User: The target is the bacterial large ribosomal subunit protein bL21, and the binder is a nanobody.

Target sequence: MYAVIKTGGKQYRVAEGQILRVEKIEGAAEGSNVEFAEVLLVGKEGETTVGTPVVAGAKVTAEVVKQGRGRKIEIIKFRRRKHSRKHQGHRQHFTEIKISSISA

Starting nanobody: EVQVVESGGGLVQPGGSLRLSCAASGFTSGQILSKIGWYRQAPGNQHERVAIIDSGGSTDYPDSVKGRFTISRDNAKNTGYLQMNSLKSEDTAVYYCAAHRVTKYKLTYWGQGTQVTVSS

Predicted structure:
Amino acid sequence: MYAVIKTGGKQYRVAEGQILRVEKIEGAAEGSNVEFAEVLLVGKEGETTVGTPVVAGAKVTAEVVKQGRGRKIEIIKFRRRKHSRKHQGHRQHFTEIKISSISA
Amino acid sequence: EVQVVESGGGLVQPGGSLRLSCAASGFTSGQILSKIGWYRQAPGNQHERVAIIDSGGSTDYPDSVKGRFTISRDNAKNTGYLQMNSLKSEDTAVYYCAAHRVTKYKLTYWGQGTQVTVSS
Repeated sequence: MYAVIKTGGKQYRVAEGQILRVEKIEGAAEGSNVEFAEVLLVGKEGETTVGTPVVAGAKVTAEVVKQGRGRKIEIIKFRRRKHSRKHQGHRQHFTEIKISSISA
Repeated sequence: EVQVVESGGGLVQPGGSLRLSCAASGFTSGQILSKIGWYRQAPGNQHERVAIIDSGGSTDYPDSVKGRFTISRDNAKNTGYLQMNSLKSEDTAVYYCAAHRVTKYKLTYWGQGTQVTVSS
């Protein structure tokens, strides 16, 4: 069984036991649980339930593995009146989660 | 960071009473937990919910503890309490507090557990 969840403005295909990094979940603590109610799709053995916009009653529960910062990235910015490049050091915040259950 | 700490467990004789406390910290002023719950697990058993209270004070109990256990909360302190009366040997378990917070996510924070042993 798998699901597509929406969190932090992004969509993720997830399955039970999977570990993945998502956009930072505010307030999540290591070892806490997060329940995602925005489940866009649930698939099981060739059968697909598609949400309109979400699959009613579907939930995905995950355990928070850690809150972290990813690799440093460089951001290139442009100004309206002429193009210029400005390098900024920035680290993307993420939440690493382990999928505990998918319920439909 | 949010932390949940249980206290008040111990050894008690049948018919006795204990009061468990659940202190949730790491919230900013004005943030209120949506629910506080107590769960227990005896060796070889699955987790059982024994009490839950919402922010408005509504409570729910399974039949196994109804009339003997009372959950309460202090919203100003983000602290929950479980008054356990008329304890029986079958109440022996590790008791866990769960603090629930609803933002655009449903978050559950677990304590480490506190042992309750009911034995003659």

How does this design sit on the target?

Advisor: Mainly through its CDR3 loop, which lies along a target strand and the loop before it. Numbering is sequential along each chain, with no antibody scheme. Binder Lys106 and Thr108 make backbone-to-backbone hydrogen bonds with target Glu35 and Asn33, and framework Trp110 also hydrogen-bonds to Asn33. Around them, binder Tyr105, Leu107 and Tyr109 rest against the target's surface. The structures, and the binding outcomes judged from them, are all computed rather than measured.

User: What happens with glycine in place of the binder's Arg101, proline in place of Tyr105 and serine in place of Tyr109?

Advisor: Arg101 grazes target Gly27. Tyr105 hydrogen-bonds to target Thr7 and lies against Ile25, Val34 and Phe36, while Tyr109 hydrogen-bonds to the target's Gly27 backbone and covers Gly27, Ala29 and Ser32. The mutant is expected to be a much weaker binder, and it cannot be placed reliably. Losing both rings is a plausible cause, though the mutations cannot be judged separately.

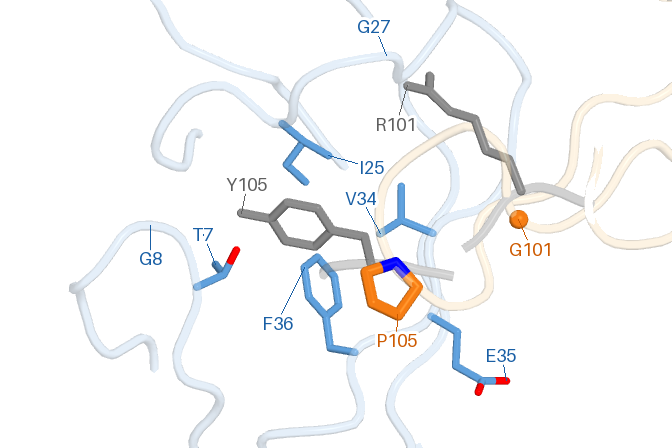
Proline at 105 and glycine at 101, overlaid on the parent's pose near target Thr7, Ile25 and Gly27, with old side chains gray, new ones orange and target residues blue. Each close-up shows one of several predicted models, with close polar atoms joined by dashes; the text follows the consensus of the predictions, so the two can differ.

User: What about threonine in place of both Tyr105 and Tyr109, with isoleucine in place of Thr108?

Advisor: This changes the same tyrosines and the residue paired with target Asn33. Computed binding goes down sharply, and no dependable arrangement emerges. Threonine is probably too short to stand in for the rings, but the isoleucine may also contribute.

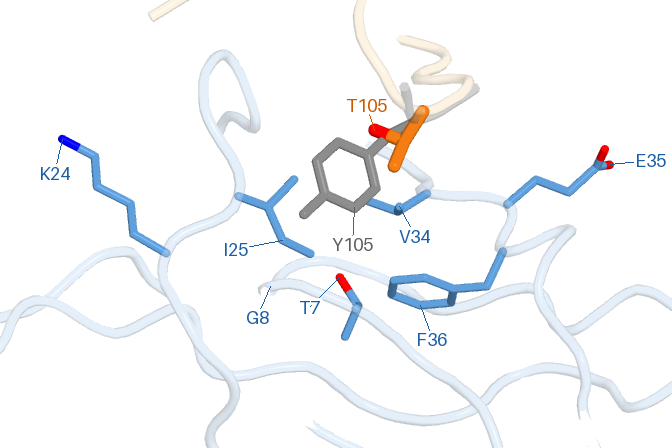
Threonine at 105, overlaid on the parent's pose near target Thr7, Ile25 and Val34.

User: And threonine in place of Tyr109 alone?

Advisor: That tyrosine spans the target from Gly27 to Ser32. The result is a predicted loss, with the new contacts uncertain. Threonine keeps a hydroxyl, but presumably cannot both cover the loop and reach its backbone.

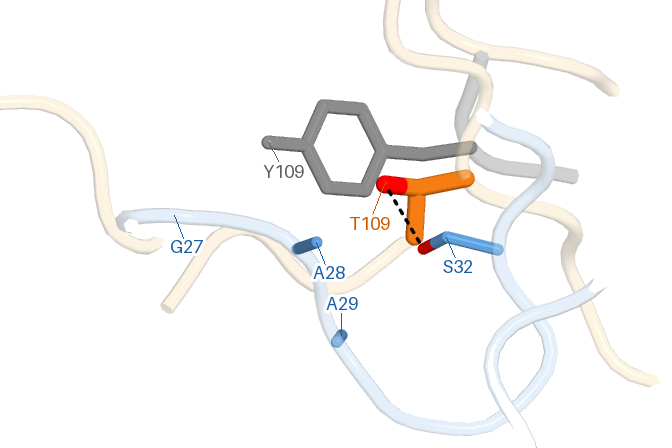
Threonine in place of Tyr109, beside target Gly27, Ala29 and Ser32.

User: What does lysine in place of Leu107 do?

Advisor: Leu107 sits against target Gly27, Ala28 and Val34. Lysine is predicted to weaken binding greatly, leaving the nanobody's position unresolved. This patch is largely nonpolar, so it probably offers little to compensate for burying a charge.

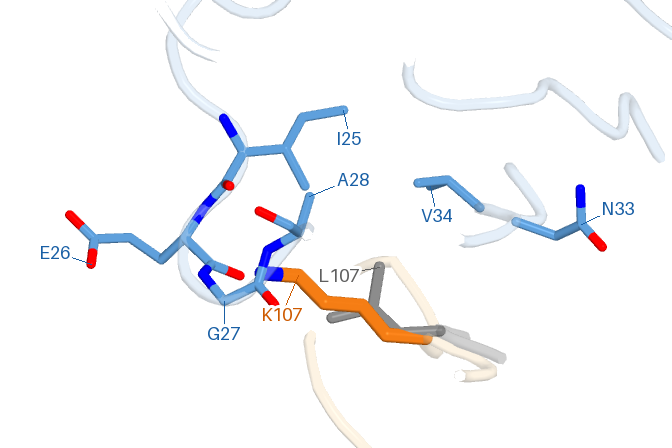
Lysine at 107, overlaid on the parent's pose near target Gly27, Ala28 and Val34.

User: How about glutamate in place of Tyr105?

Advisor: The tyrosine bonds to target Thr7 and meets the hydrophobic Ile25, Val34 and Phe36. This mutant is expected to be a weaker binder, and its contacts cannot be trusted. A carboxylate, which prefers water, is likely a poor substitute for a ring on that surface.

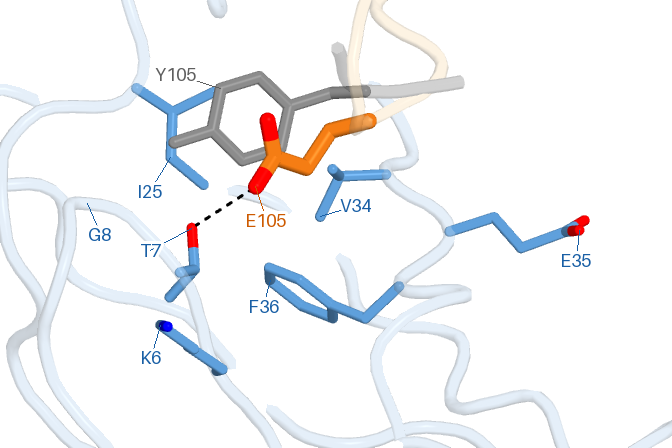
Glutamate in place of Tyr105, near target Thr7, Ile25, Val34 and Phe36.

User: And arginine in place of Lys106?

Advisor: Besides its backbone bond, Lys106 leans on target Glu35 and forms a salt bridge with it, while lying near the like charge of target Lys59. Computed binding is essentially unchanged, so the starting design remains the parent sequence. Arginine keeps the Glu35 interactions and is no longer close to Lys59, suggesting that either positive side chain serves.

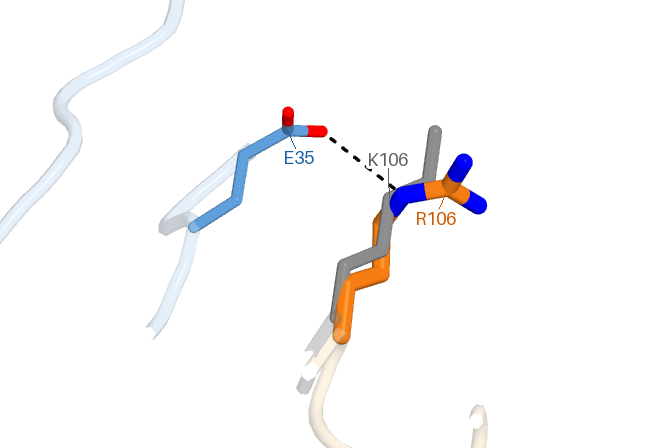
Arginine in place of Lys106, beside target Glu35.

User: What about isoleucine in place of Thr108 by itself?

Advisor: Thr108 pairs with target Asn33 through its backbone. Computed binding goes down, with no reliable placement. Isoleucine could make the same backbone bond, so the contacts do not explain this; a small polar side chain may simply fit better.

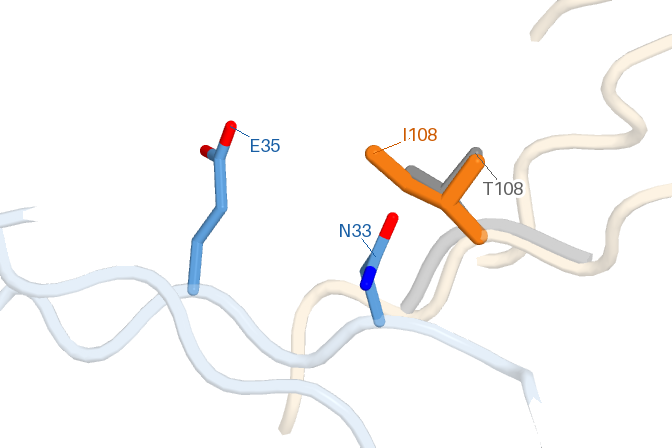
Isoleucine in place of Thr108, near target Asn33 and Glu35.

User: Suppose we have leucine in place of Thr28, glycine in place of Thr103, isoleucine in place of Leu107 and serine in place of Tyr109?

Advisor: Binder Thr28, in CDR1, and Thr103 have no lasting target contact. Leu107 meets target Gly27, Ala28 and Val34, and Tyr109 lies over the Gly27 loop. Together the mutations bring a predicted gain, and this becomes the parent sequence.

Leu28 now rests on target Glu26 and Gly27, and binder Arg101 gains a hydrogen bond to the Gly27 backbone. Ile107 contacts target Ala28, Ser109 only brushes target Ser32, and Gly103 stays clear. The added contacts may offset the missing ring, but no single mutation can take the credit.

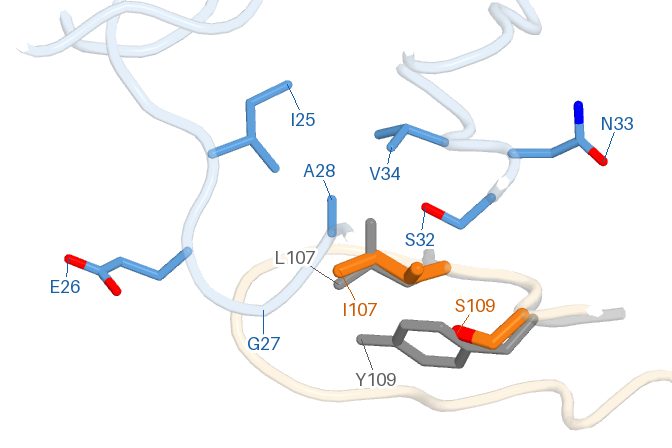
Isoleucine at 107 and serine at 109, near target Gly27, Ala28, Ser32 and Val34.

User: On that parent, what does histidine in place of Thr108 do?

Advisor: Thr108 still makes its backbone bond to target Asn33. The predicted loss is large, and the binding geometry becomes uncertain. A bulkier side chain might disturb the pairing of the backbones.

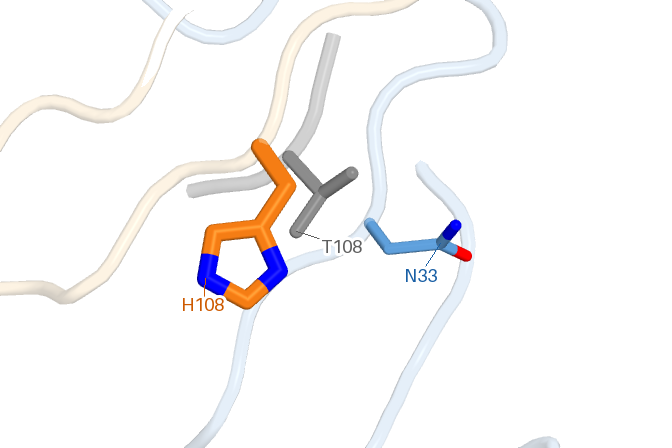
Histidine in place of Thr108, beside target Asn33.

User: And valine in place of Arg101?

Advisor: Arg101 hydrogen-bonds to the backbone of target Gly27. The mutant is expected to be a stronger binder and is carried forward. Val101 has no steady contact with the target, so the contacts leave the gain unexplained, though the arginine's bond appears dispensable.

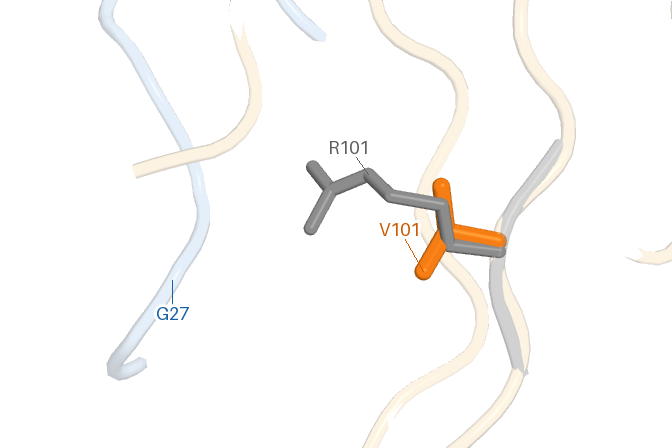
Valine in place of Arg101, near target Gly27.

User: What about valine in place of Gln31, glutamate in place of Thr108 and glycine in place of Ser109?

Advisor: Gln31 skims target Glu26 and Gly27, Thr108 pairs with target Asn33, and Ser109 lightly touches target Ser32. Computed binding goes down steeply, without a trustworthy structure. The earlier mutants at 108 make glutamate a suspect, but its effect is not isolated.

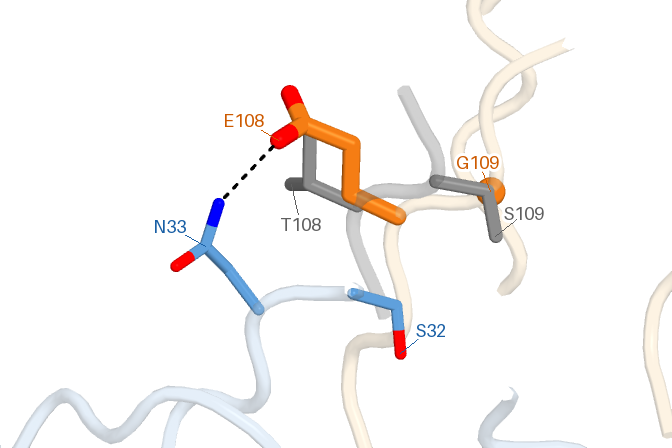
Glutamate at 108 and glycine at 109, beside target Ser32 and Asn33.

User: How about aspartate in place of Ser34, leucine in place of His100 and tyrosine in place of Ser109?

Advisor: Of these binder residues, only Ser109 reaches the target, just meeting Ser32. The combination is predicted to strengthen binding and becomes the parent sequence. Tyr109 again bonds to the target's Gly27 backbone and covers Gly27, Ala29 and Ser32, while binder Leu28 loses its Gly27 contact. Asp34 and Leu100 make no lasting contact, so the ring is the likeliest contributor, although this mutant alone cannot show that.

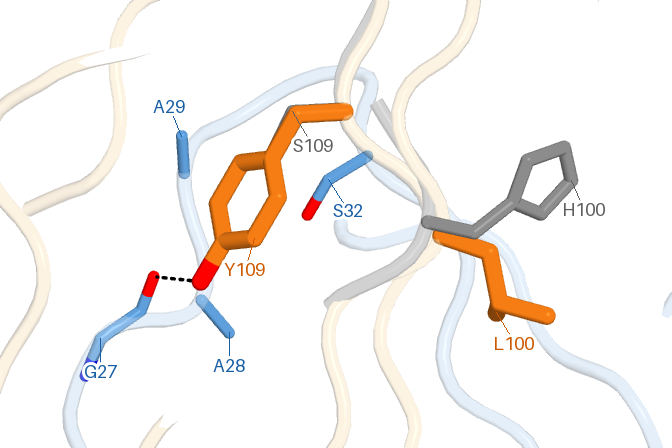
Tyrosine at 109 and leucine at 100, with target Gly27, Ala29 and Ser32.

User: What happens with asparagine in place of Tyr105, histidine in place of Lys106 and glutamine in place of Ile107?

Advisor: In this parent, those residues contact target Ile25, Glu35 and Ala28, respectively. There is a large predicted loss, and the nanobody has no well-defined position. The mutations make hydrophobic contacts polar and probably remove the salt bridge, since histidine is mostly neutral; any of these could matter.

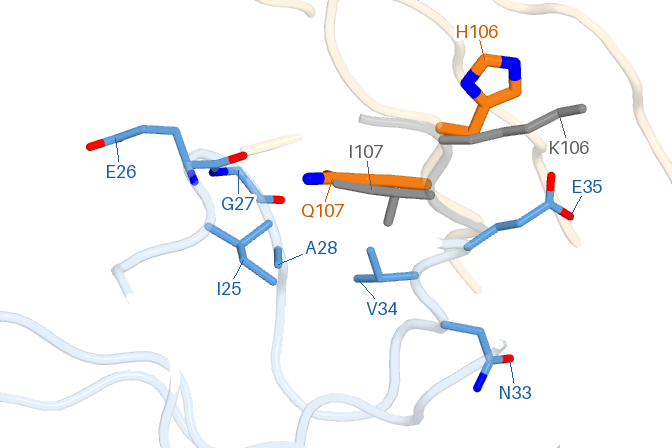
Histidine at 106 and glutamine at 107, overlaid on the parent's pose near target Ala28, Val34 and Glu35.

User: And serine in place of the binder's Asp34?

Advisor: Asp34 has no consistent partner on the target. Computed binding stays about level, and the parent sequence keeps aspartate. Serine finds no partner either, which suggests this position added little to the earlier gain.

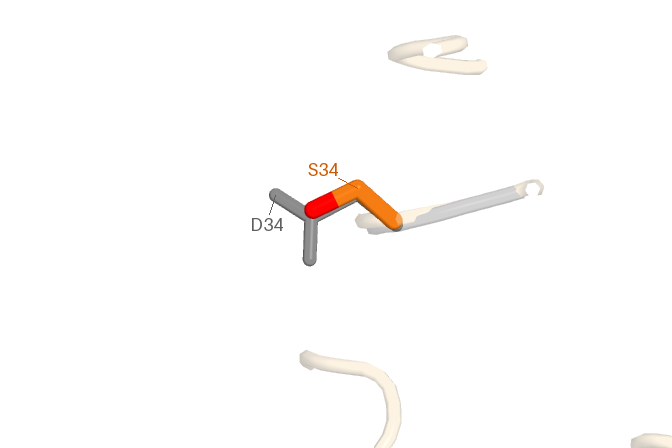
Serine in place of Asp34, with no target residue close enough to draw.

User: What does valine in place of Tyr105 do?

Advisor: Here Tyr105 rests only against target Ile25. Valine is predicted to weaken binding severely, and its contacts cannot be assigned. Being hydrophobic is apparently not enough: together with the glutamate result, this points to the ring's size or shape.

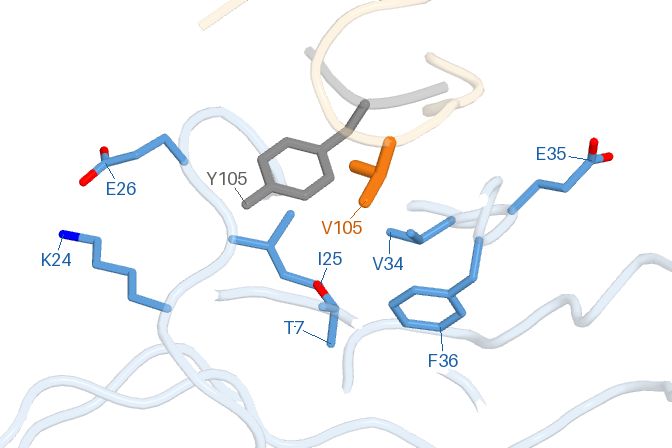
Valine in place of Tyr105, near target Thr7, Ile25 and Val34.

User: What about histidine in place of Leu100?

Advisor: Leu100 makes no steady contact with the target. Computed binding goes up, and this mutant becomes the parent sequence. The restored histidine does not engage the target either, so any effect is presumably indirect, perhaps through the shape of CDR3. It also supports Tyr109 as the source of the gain when leucine came in.

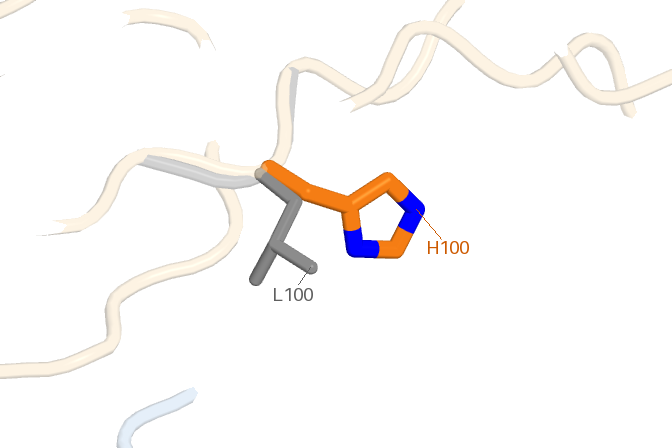
Histidine in place of Leu100, with no target residue near enough to show.

User: And alanine in place of Tyr109?

Advisor: Tyr109 bonds to the target's Gly27 backbone and lies across Gly27, Ala29 and Ser32. The mutant is expected to be a far weaker binder. Ala109 merely grazes Ser32. Elsewhere, binder Glu1 meets target Ala28, binder Val2 forms a backbone bond with Gly27, and Leu28 touches Gly27 again, but these apparently cannot make up for the ring.

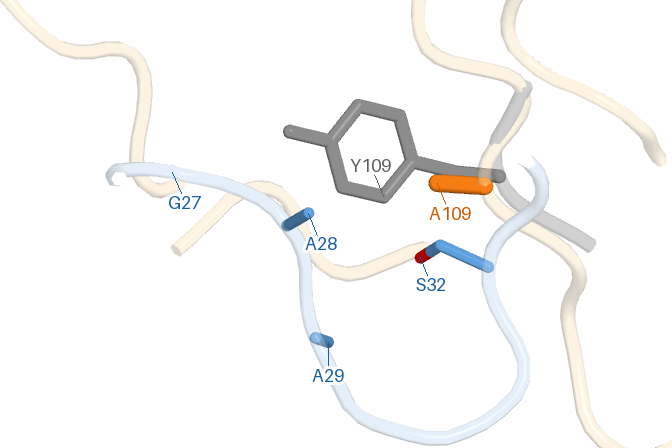
Alanine in place of Tyr109, beside target Gly27, Ala28, Ala29 and Ser32.

User: How about threonine in place of Gly103?

Advisor: Gly103 has no lasting target contact. Computed binding goes down a long way. Thr103 also stays off the target, but binder Tyr105 regains its bond to target Thr7, both Tyr105 and Ile107 reach target Val34, and Leu28 leaves target Glu26. These shifts do not readily explain the loss. Glycine may permit a loop conformation that threonine strains.

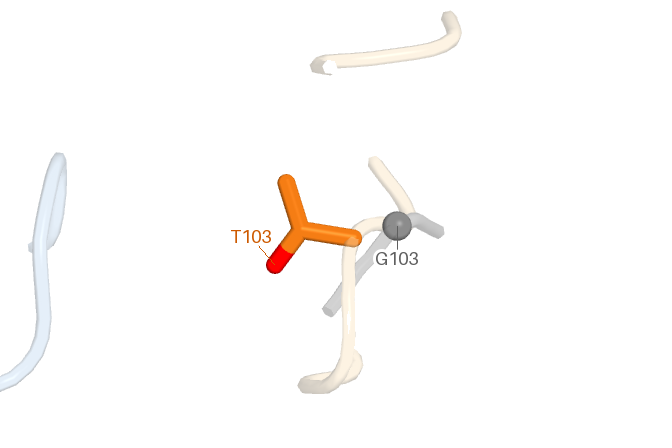
Threonine in place of Gly103, with no target residue within drawing range.

User: Which design comes out best overall?

Advisor: The parent sequence with His100 restored: EVQVVESGGGLVQPGGSLRLSCAASGFLSGQILDKIGWYRQAPGNQHERVAIIDSGGSTDYPDSVKGRFTISRDNAKNTGYLQMNSLKSEDTAVYYCAAHVVGKYKITYWGQGTQVTVSS

It differs from the start by Leu28, Asp34, Val101, Gly103 and Ile107. It is expected to be a much stronger binder than the starting design, and its interface is predicted with confidence.

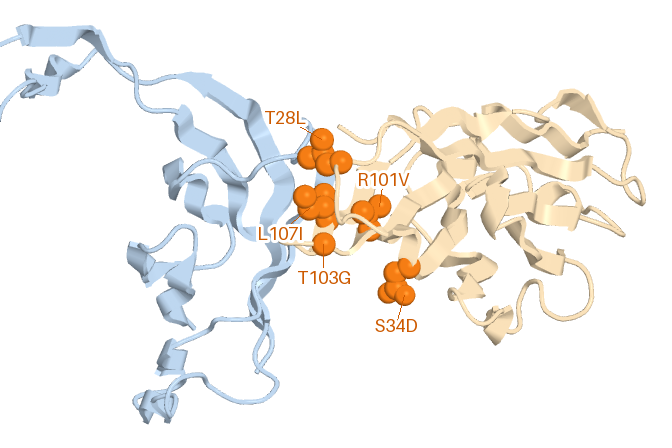
The whole final complex, with the target pale blue, the binder pale orange and side chains that differ from the start as orange spheres.

User: So what does this target want from a binder?

Advisor: The predictions favor a CDR3 whose backbone pairs with target Asn33 and Glu35, supported by binder Trp110. Along that stretch they favor lysine or arginine at 106 for the salt bridge, threonine at 108, and leucine or isoleucine at 107 against target Ala28. Tyrosines flank it, at 105 against target Ile25 and at 109 over target Gly27, Ala29 and Ser32.

Away from direct contact, they prefer histidine to leucine at binder position 100, valine to arginine at 101, and glycine to threonine at 103. Binder Leu28 touches target Glu26, though its own contribution is untested. They disfavor glutamate or valine at 105, lysine at 107, bulkier residues at 108, and shrinking Tyr109 on its own.